# Shaping a minibinder against an archaeal biotin/lipoyl-binding protein

The starting design is a 75-residue minibinder with four strands and two helices, set against a biotin/lipoyl-binding protein from Euryarchaeota. All structures and outcomes described here come from computation, and none has been measured.

Target sequence: MKKYRVFVDGIEYLVEVEESEFGVYSIKLGEKEAKIRIEEVLDIKRKERGDIERKDIKTERKIEKKPIIRGEGTTLTAPMPGKVIEVIAKRGSEVKLGDPVIILEAMKMKNEISAPVSGIVKEIRVKEGENVDSGDIIAVIG

Starting binder: SPPRISLYRKGRNYVIEIEAGGQRLRVEAPSREILYVYLAAVYMAAKEKGRLSPRMVRVIRRIFEANGVYVEPNN

Predicted structure:
Amino acid sequence: MKKYRVFVDGIEYLVEVEESEFGVYSIKLGEKEAKIRIEEVLDIKRKERGDIERKDIKTERKIEKKPIIRGEGTTLTAPMPGKVIEVIAKRGSEVKLGDPVIILEAMKMKNEISAPVSGIVKEIRVKEGENVDSGDIIAVIG
Amino acid sequence: SPPRISLYRKGRNYVIEIEAGGQRLRVEAPSREILYVYLAAVYMAAKEKGRLSPRMVRVIRRIFEANGVYVEPNN
Repeated sequence: MKKYRVFVDGIEYLVEVEESEFGVYSIKLGEKEAKIRIEEVLDIKRKERGDIERKDIKTERKIEKKPIIRGEGTTLTAPMPGKVIEVIAKRGSEVKLGDPVIILEAMKMKNEISAPVSGIVKEIRVKEGENVDSGDIIAVIG
Repeated sequence: SPPRISLYRKGRNYVIEIEAGGQRLRVEAPSREILYVYLAAVYMAAKEKGRLSPRMVRVIRRIFEANGVYVEPNN
């Protein structure tokens, strides 16, 4: 494994990593271990709410489908500070896994902030034009 | 198309999913700090192996800049 020094908010972490398979990385951080895969994604058009081709590409794993926090939904947060350019999803509407919820402009780059699960939008906590910070709640989906 | 990013809580864990430049990756960790440590580790190792698209490199670097993440080889 190769060793790297990672600093998060000035705190140093010594992490070990190796490519254990093509595109698969095994990580050690003290007693903690992780495995991360970089997957290729086919460009699948979604004119309708079908999810037709995506389910066959193994991006959807039934093993990963466990109950989300019961009664609370899944909390989607801002990955970085930025300005909300557009709010796409509406409270009370249905979204599918991967559907865009907002467009966030950060450091001169537009990013879709997408639904991590399929479900009903319980809350939208941001408005178009609003500035957000990293970790701010954008939406609750359940 | 723009990059697609989800950062969310799953139980006690934090999860980030990034789709950019024809690639997707997912990192799960018990804290945001460790999440970024794992992301930085993968970024360095995958970049060295030439596994990251230019678009994915840019997205990850922006996340690092925005969240005070710095990574270097341990010499």

The binder's first, third and fourth strands pair with the target's backbone. Its first helix lies across a hydrophobic sheet that includes the target's Val6, Val15, Ile27 and Leu29, while its second helix meets the target's Met80, Met107 and Met109. Each candidate mutates the binder and is compared with the parent sequence, the best design up to that point.

## The paired strands and the first helix

What happens with Leu7→Val and Tyr8→Phe in the first strand, plus Glu33→Arg in the first helix? The candidate is about as likely to bind as the parent sequence, by the model. Valine keeps the backbone bonds to the target's Thr77, and phenylalanine still rests on its Thr74 and Pro116. Arg33 adds a salt bridge to the target's Asp9, with no net benefit in this combination.

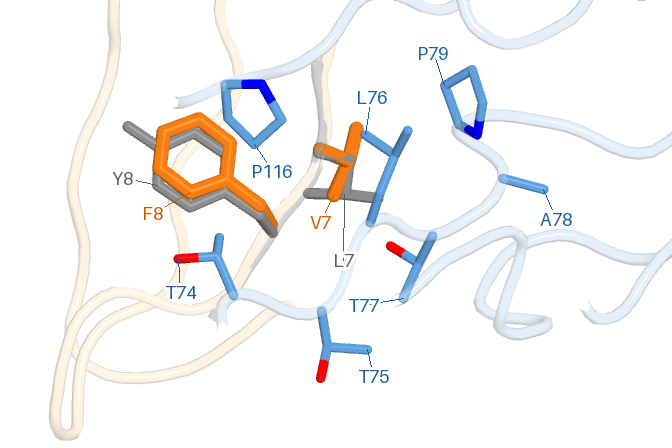
Leu7→Val and Tyr8→Phe beside the target's Thr74, Thr77, Pro79 and Pro116, with old side chains gray, new ones orange and target residues blue. Here and below, any dashes link polar atoms that lie close in one sampled model; some don't hold up in repeat predictions, and the text doesn't count them.

How does Ser6→Gly fare alongside Ala46→Lys? The pair is predicted to destabilize the complex. The serine's hydrogen bonds to the target's Ser114 vanish, while Lys46 keeps the target's Tyr25 and also reaches Ile38. Flexible glycine is a poor strand former, which may explain the setback.

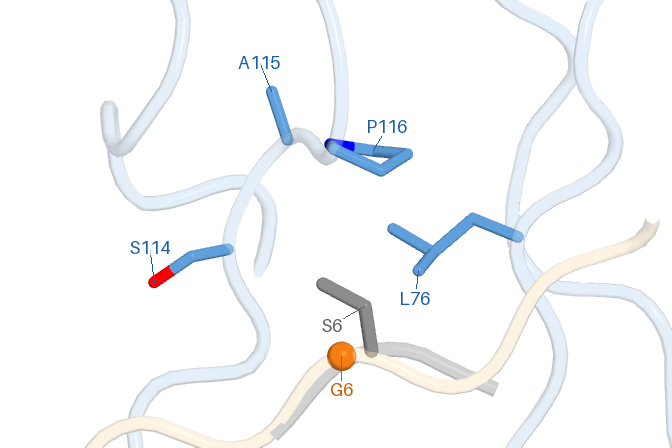
Ser6→Gly near the target's Leu76, Ser114 and Pro116.

Do Arg24→Lys, Ile34→Ala and Tyr36→Phe change anything? By the score, the result is level with the parent sequence. Lys24, in the third strand, keeps a backbone bond to the target's Glu39 but loses the salt bridge. In the first helix, Ala34 largely withdraws from the target's Leu29 and Lys32, and Phe36 from Val8. These contacts seem to have some slack.

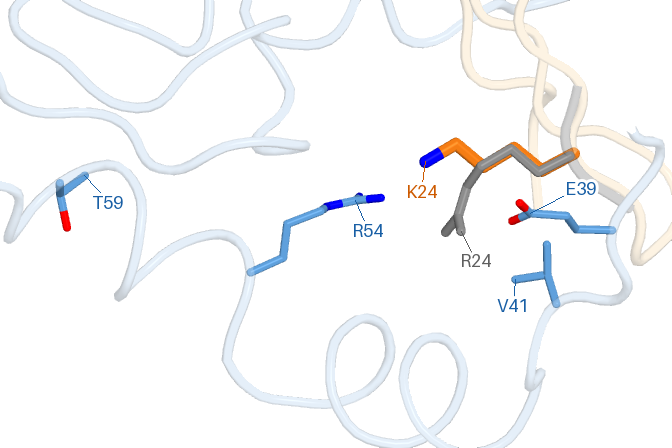
Arg24→Lys with the target's Glu39, Val41 and Arg54.

What about Tyr38→Lys, Gly68→Asn and Asn74→Asp? Predicted stability stays much the same. Lys38 gives up the ring's packing on the target's Ile27 and Leu29, and Asp74, in the tail, loses the target's Leu14. Asn68, in a loop, adds a hydrogen bond to the target's Asp9, so gains and losses may cancel.

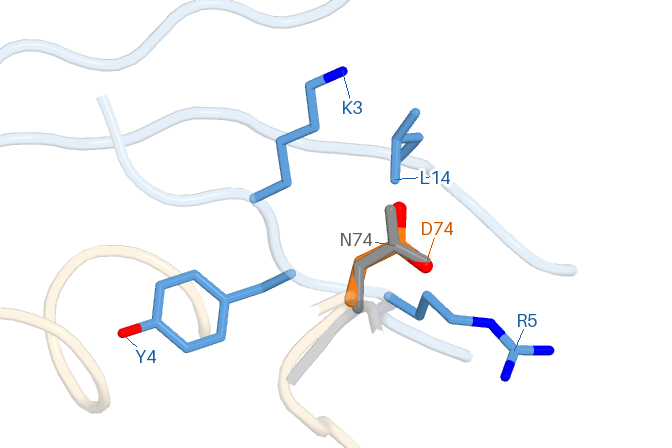
Asn74→Asp beside the target's Lys3, Tyr4, Arg5 and Leu14.

Where do Arg9→Glu, Ile34→Glu and Arg51→Lys lead? This candidate is more likely to bind, by the model, and becomes the parent sequence. Glu34 trades packing on the target's Leu29 for a salt bridge to Lys32, a plausible source of the gain. Position 9 makes little contact before or after, and Lys51 keeps the bridge to the target's Glu19 while leaving Phe22.

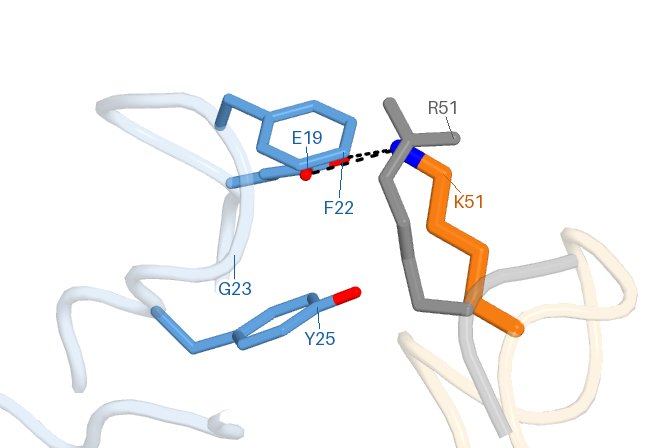
Arg51→Lys near the target's Glu19, Phe22 and Tyr25.

## The second helix and the strand edges

How does the complex respond to Ser6→Asp, Arg24→Lys and Arg62→Glu? The model predicts that they destabilize it. Glu62, in the second helix, loses the arginine's hydrogen bonds to the backbone of the target's Ala106 and Met107. Asp6 still bonds to the target's Ser114, but the binder's neighbouring Ile5 loses its backbone pairing there. Lys24 retains its bridge to the target's Glu39, so the other two mutations look more suspect.

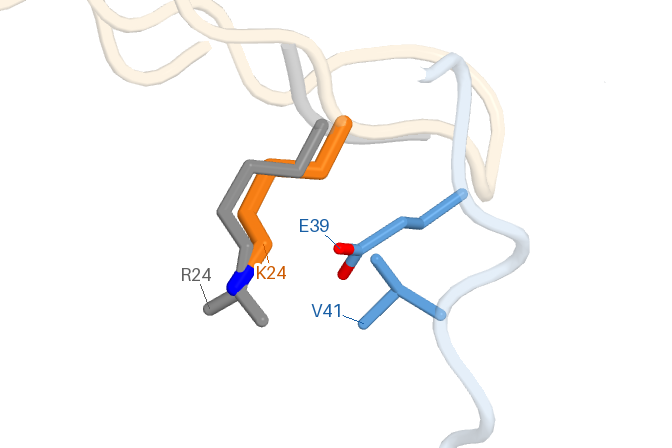
Arg24→Lys beside the target's Glu39 and Val41.

And Lys51→Arg together with Arg62→Met? The pair is superior by the score, and both mutations enter the parent sequence. Arg51 regains the target's Phe22. Met62 gives up hydrogen bonds but extends its packing from the target's Met107 and Met109 to Met80 and Asn111. A flexible, nonpolar chain probably suits this methionine-rich patch.

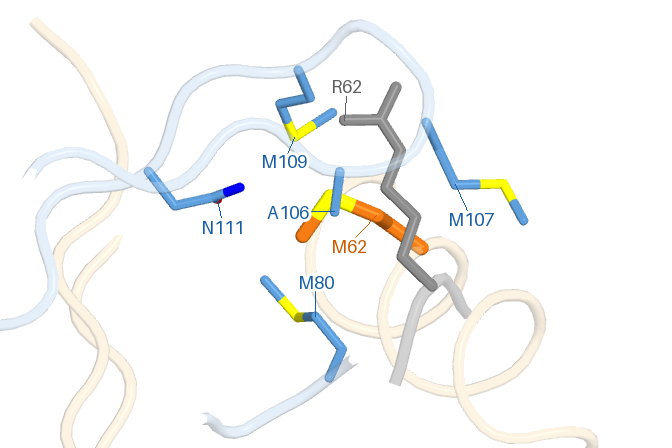
Arg62→Met among the target's Met80, Met107, Met109 and Asn111.

What follows from Leu7→Ile and Glu48→Pro? By the model, the candidate is far less likely to bind. Ile7 still touches the target's Pro79 but drops a hydrogen bond to Thr77. Pro48 abandons the salt bridge to the target's Lys2 and cannot donate the backbone hydrogen bond that a helix normally uses. Since similarly branched valine is tolerated at position 7, proline is the likelier cause.

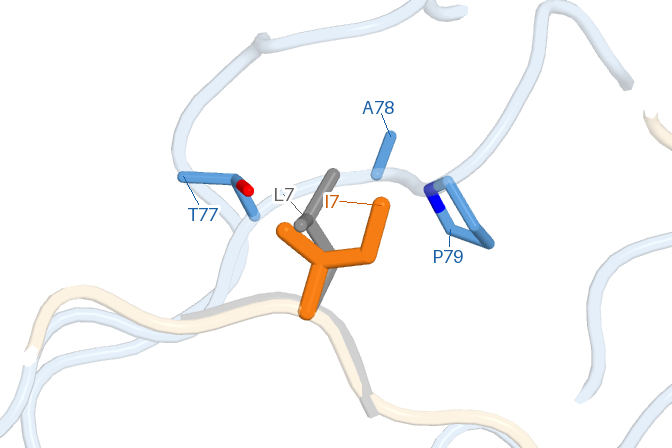
Leu7→Ile against the target's Thr77, Ala78 and Pro79.

What do Tyr8→Ile and Arg24→Gln bring? They are inferior by the score. Ile8 still meets the target's Thr74 and Pro116, and Gln24 adds a hydrogen bond to its Glu39, so the direct contacts explain little. The binder's Glu9 does lose a backbone bond to the target's Thr75, perhaps because the strand sits less well without the adjacent ring.

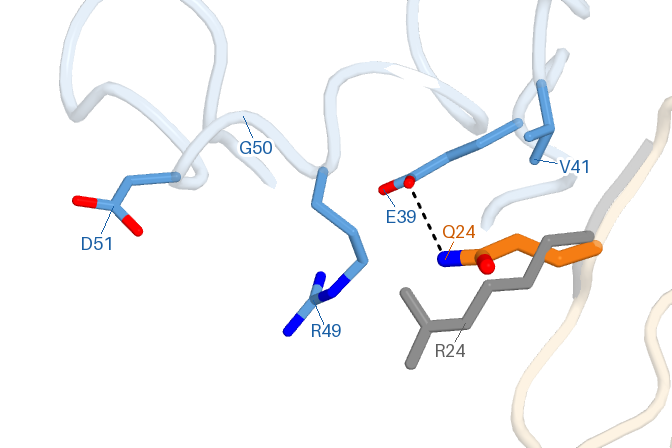
Arg24→Gln near the target's Glu39 and Val41.

How do Tyr8→His, Val27→Leu and Glu33→Leu compare? Their modelled likelihood of binding roughly matches that of the parent sequence. His8 keeps a ring against the target's Thr74 and Pro116, and Leu27 stays on its Ile36. Leu33 holds the target's Val8 and removes a negative charge near Asp9, without an overall gain.

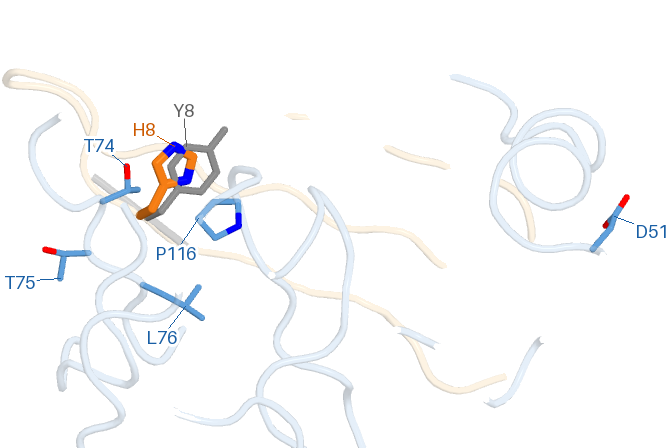
Tyr8→His beside the target's Thr74, Thr75 and Pro116.

Is the picture different with Gln23→Glu, Arg24→Lys and Met44→Leu? The score puts this candidate on a par with the parent sequence. Glu23 mostly leaves the target's Ile38, while Lys24 forms a salt bridge to Glu39. Leu44 takes over the methionine's contact with the target's Tyr4, suggesting that either nonpolar chain serves there.

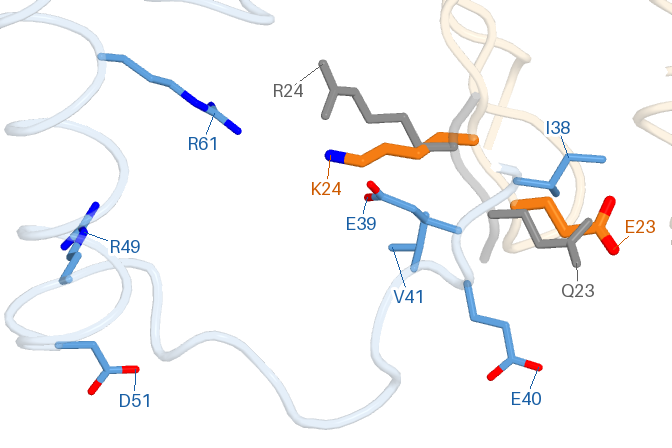
Arg24→Lys and Gln23→Glu along the target's Ile38, Glu39 and Val41.

## The methionine patch, the loops and the first strand

What comes of Leu25→Ile, Ala66→Met and Gly68→Asn? Together they are predicted to stabilize the complex, and all three pass into the parent sequence. Where alanine touches only the target's Met80, Met66 also reaches Pro81, Ala106 and Met107. Ile25 settles on the target's Ile38, and Asn68 hydrogen-bonds to its Asp9. Fuller packing probably helps, though the credit cannot be divided.

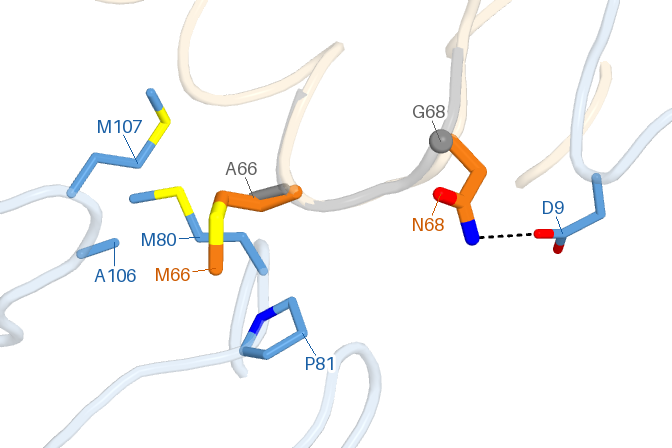
Ala66→Met and Gly68→Asn with the target's Asp9, Met80, Pro81, Ala106 and Met107.

What if Met62→Arg and Met66→Ala are combined with Asn74→Asp? The result is far inferior by the score. Arg62 retains only the target's Met107 and Met109, Ala66 only Met80, and Asp74 again loses Leu14. Asp74 also appears in an earlier, neutral candidate, which points to the missing methionines as the main cost.

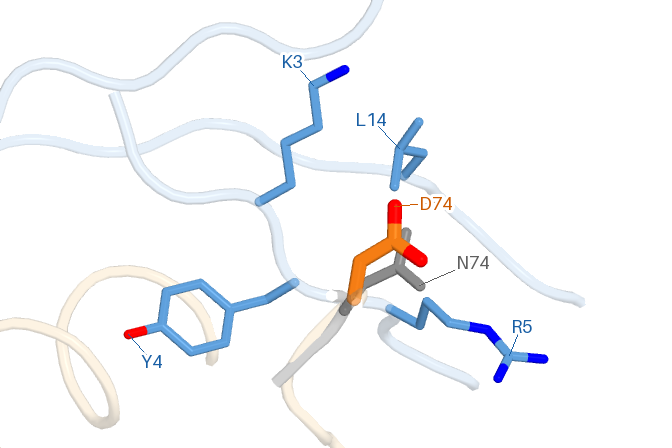
Asn74→Asp next to the target's Lys3, Arg5 and Leu14.

Do Leu7→Val, Glu9→Ser and Lys49→Arg shift the balance? Predicted stability is essentially unchanged. Val7 and Ser9 preserve backbone pairing with the target's Thr77 and Thr75, which may matter more than their exact side chains. Arg49, in the first helix, adds a salt bridge to the target's Glu19 without lifting the candidate.

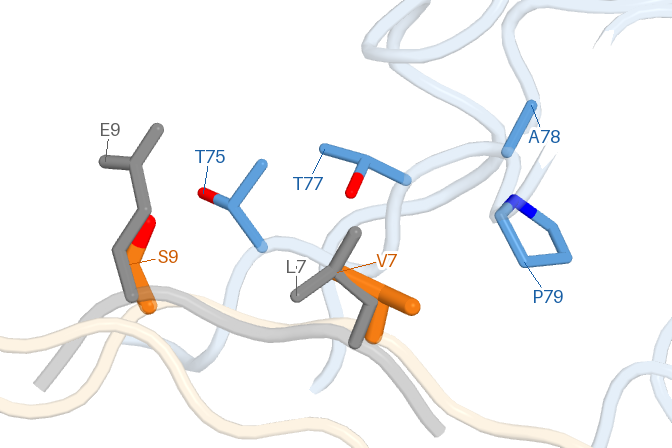
Leu7→Val and Glu9→Ser beside the target's Thr75, Thr77 and Pro79.

How do Ile5→Ser, Arg26→Lys and Pro73→Tyr turn out? They make binding less likely, by the model. Ser5 keeps its backbone pairing but exchanges packing on the target's Pro79 and Asn111 for a hydrogen bond to Asn111. Position 26 stays marginal and position 73 still meets the target's Tyr4, so the lost hydrophobic bulk at position 5 is the most evident explanation.

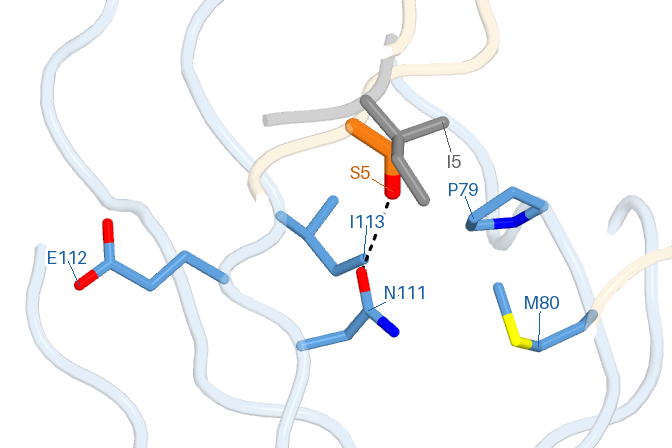
Ile5→Ser near the target's Pro79, Asn111 and Glu112.

What is the effect of Ser6→Asp, Glu19→Gln and Met62→Ile? The complex is predicted to be less stable. Shorter, branched Ile62 loses the target's Ala106 and Asn111, while Gln19, in the second strand, stays on its Val41. Asp6 gains hydrogen bonds to the target's Ser114, yet the binder's Ile5 again loses its pairing there, hinting that aspartate disturbs the strand.

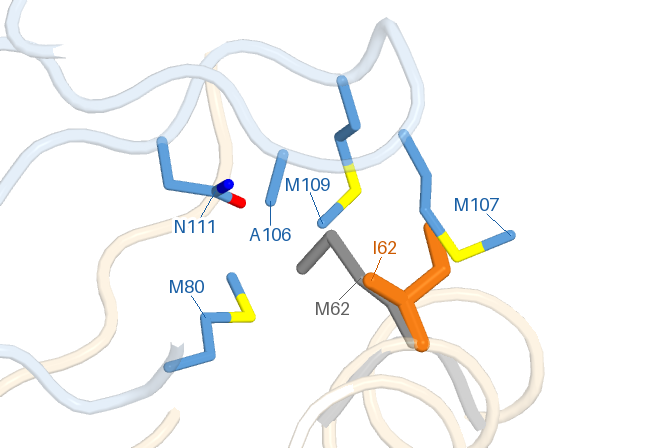
Met62→Ile among the target's Met80, Ala106, Met107, Met109 and Asn111.

## The whole interface

The best design carries Arg9→Glu, Leu25→Ile, Ile34→Glu, Arg62→Met, Ala66→Met and Gly68→Asn, with position 51 back at arginine. By the model, it is far more likely to bind than the starting design, and its interface is predicted with confidence.

Final binder: SPPRISLYEKGRNYVIEIEAGGQRIRVEAPSREELYVYLAAVYMAAKEKGRLSPRMVRVIRMIFEMNNVYVEPNN

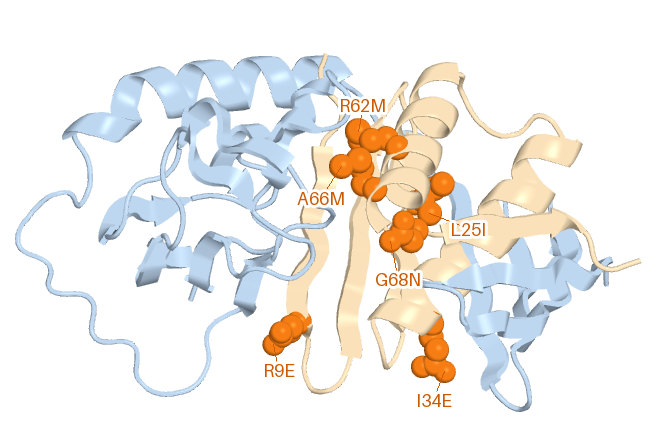
The whole final complex, with the target pale blue, the binder pale orange and side chains that differ from the start shown as orange spheres.

The predictions favor long, flexible, nonpolar side chains at binder positions 62 and 66, covering the target's Met80, Met107 and Met109. They also favor intact strand pairing, with hydrophobic bulk at position 5, serine at 6, leucine or valine at 7 and a ring at 8. The binder's Val37, Ala41, Val42 and Ala45 cover the target's hydrophobic sheet, although no candidate tests them.

Around these areas, the favored design places binder Glu34 by the target's Lys32, Glu48 by Lys2, Arg51 by Glu19, Asn68 by Asp9 and Ile25 on Ile38. An extra salt bridge does not reliably improve the prediction. Because the mutations come in groups, each preference remains an inference, but the predictions argue against proline at 48, glycine or aspartate at 6, a small polar residue at 5, and charged or shorter side chains on the methionine patch.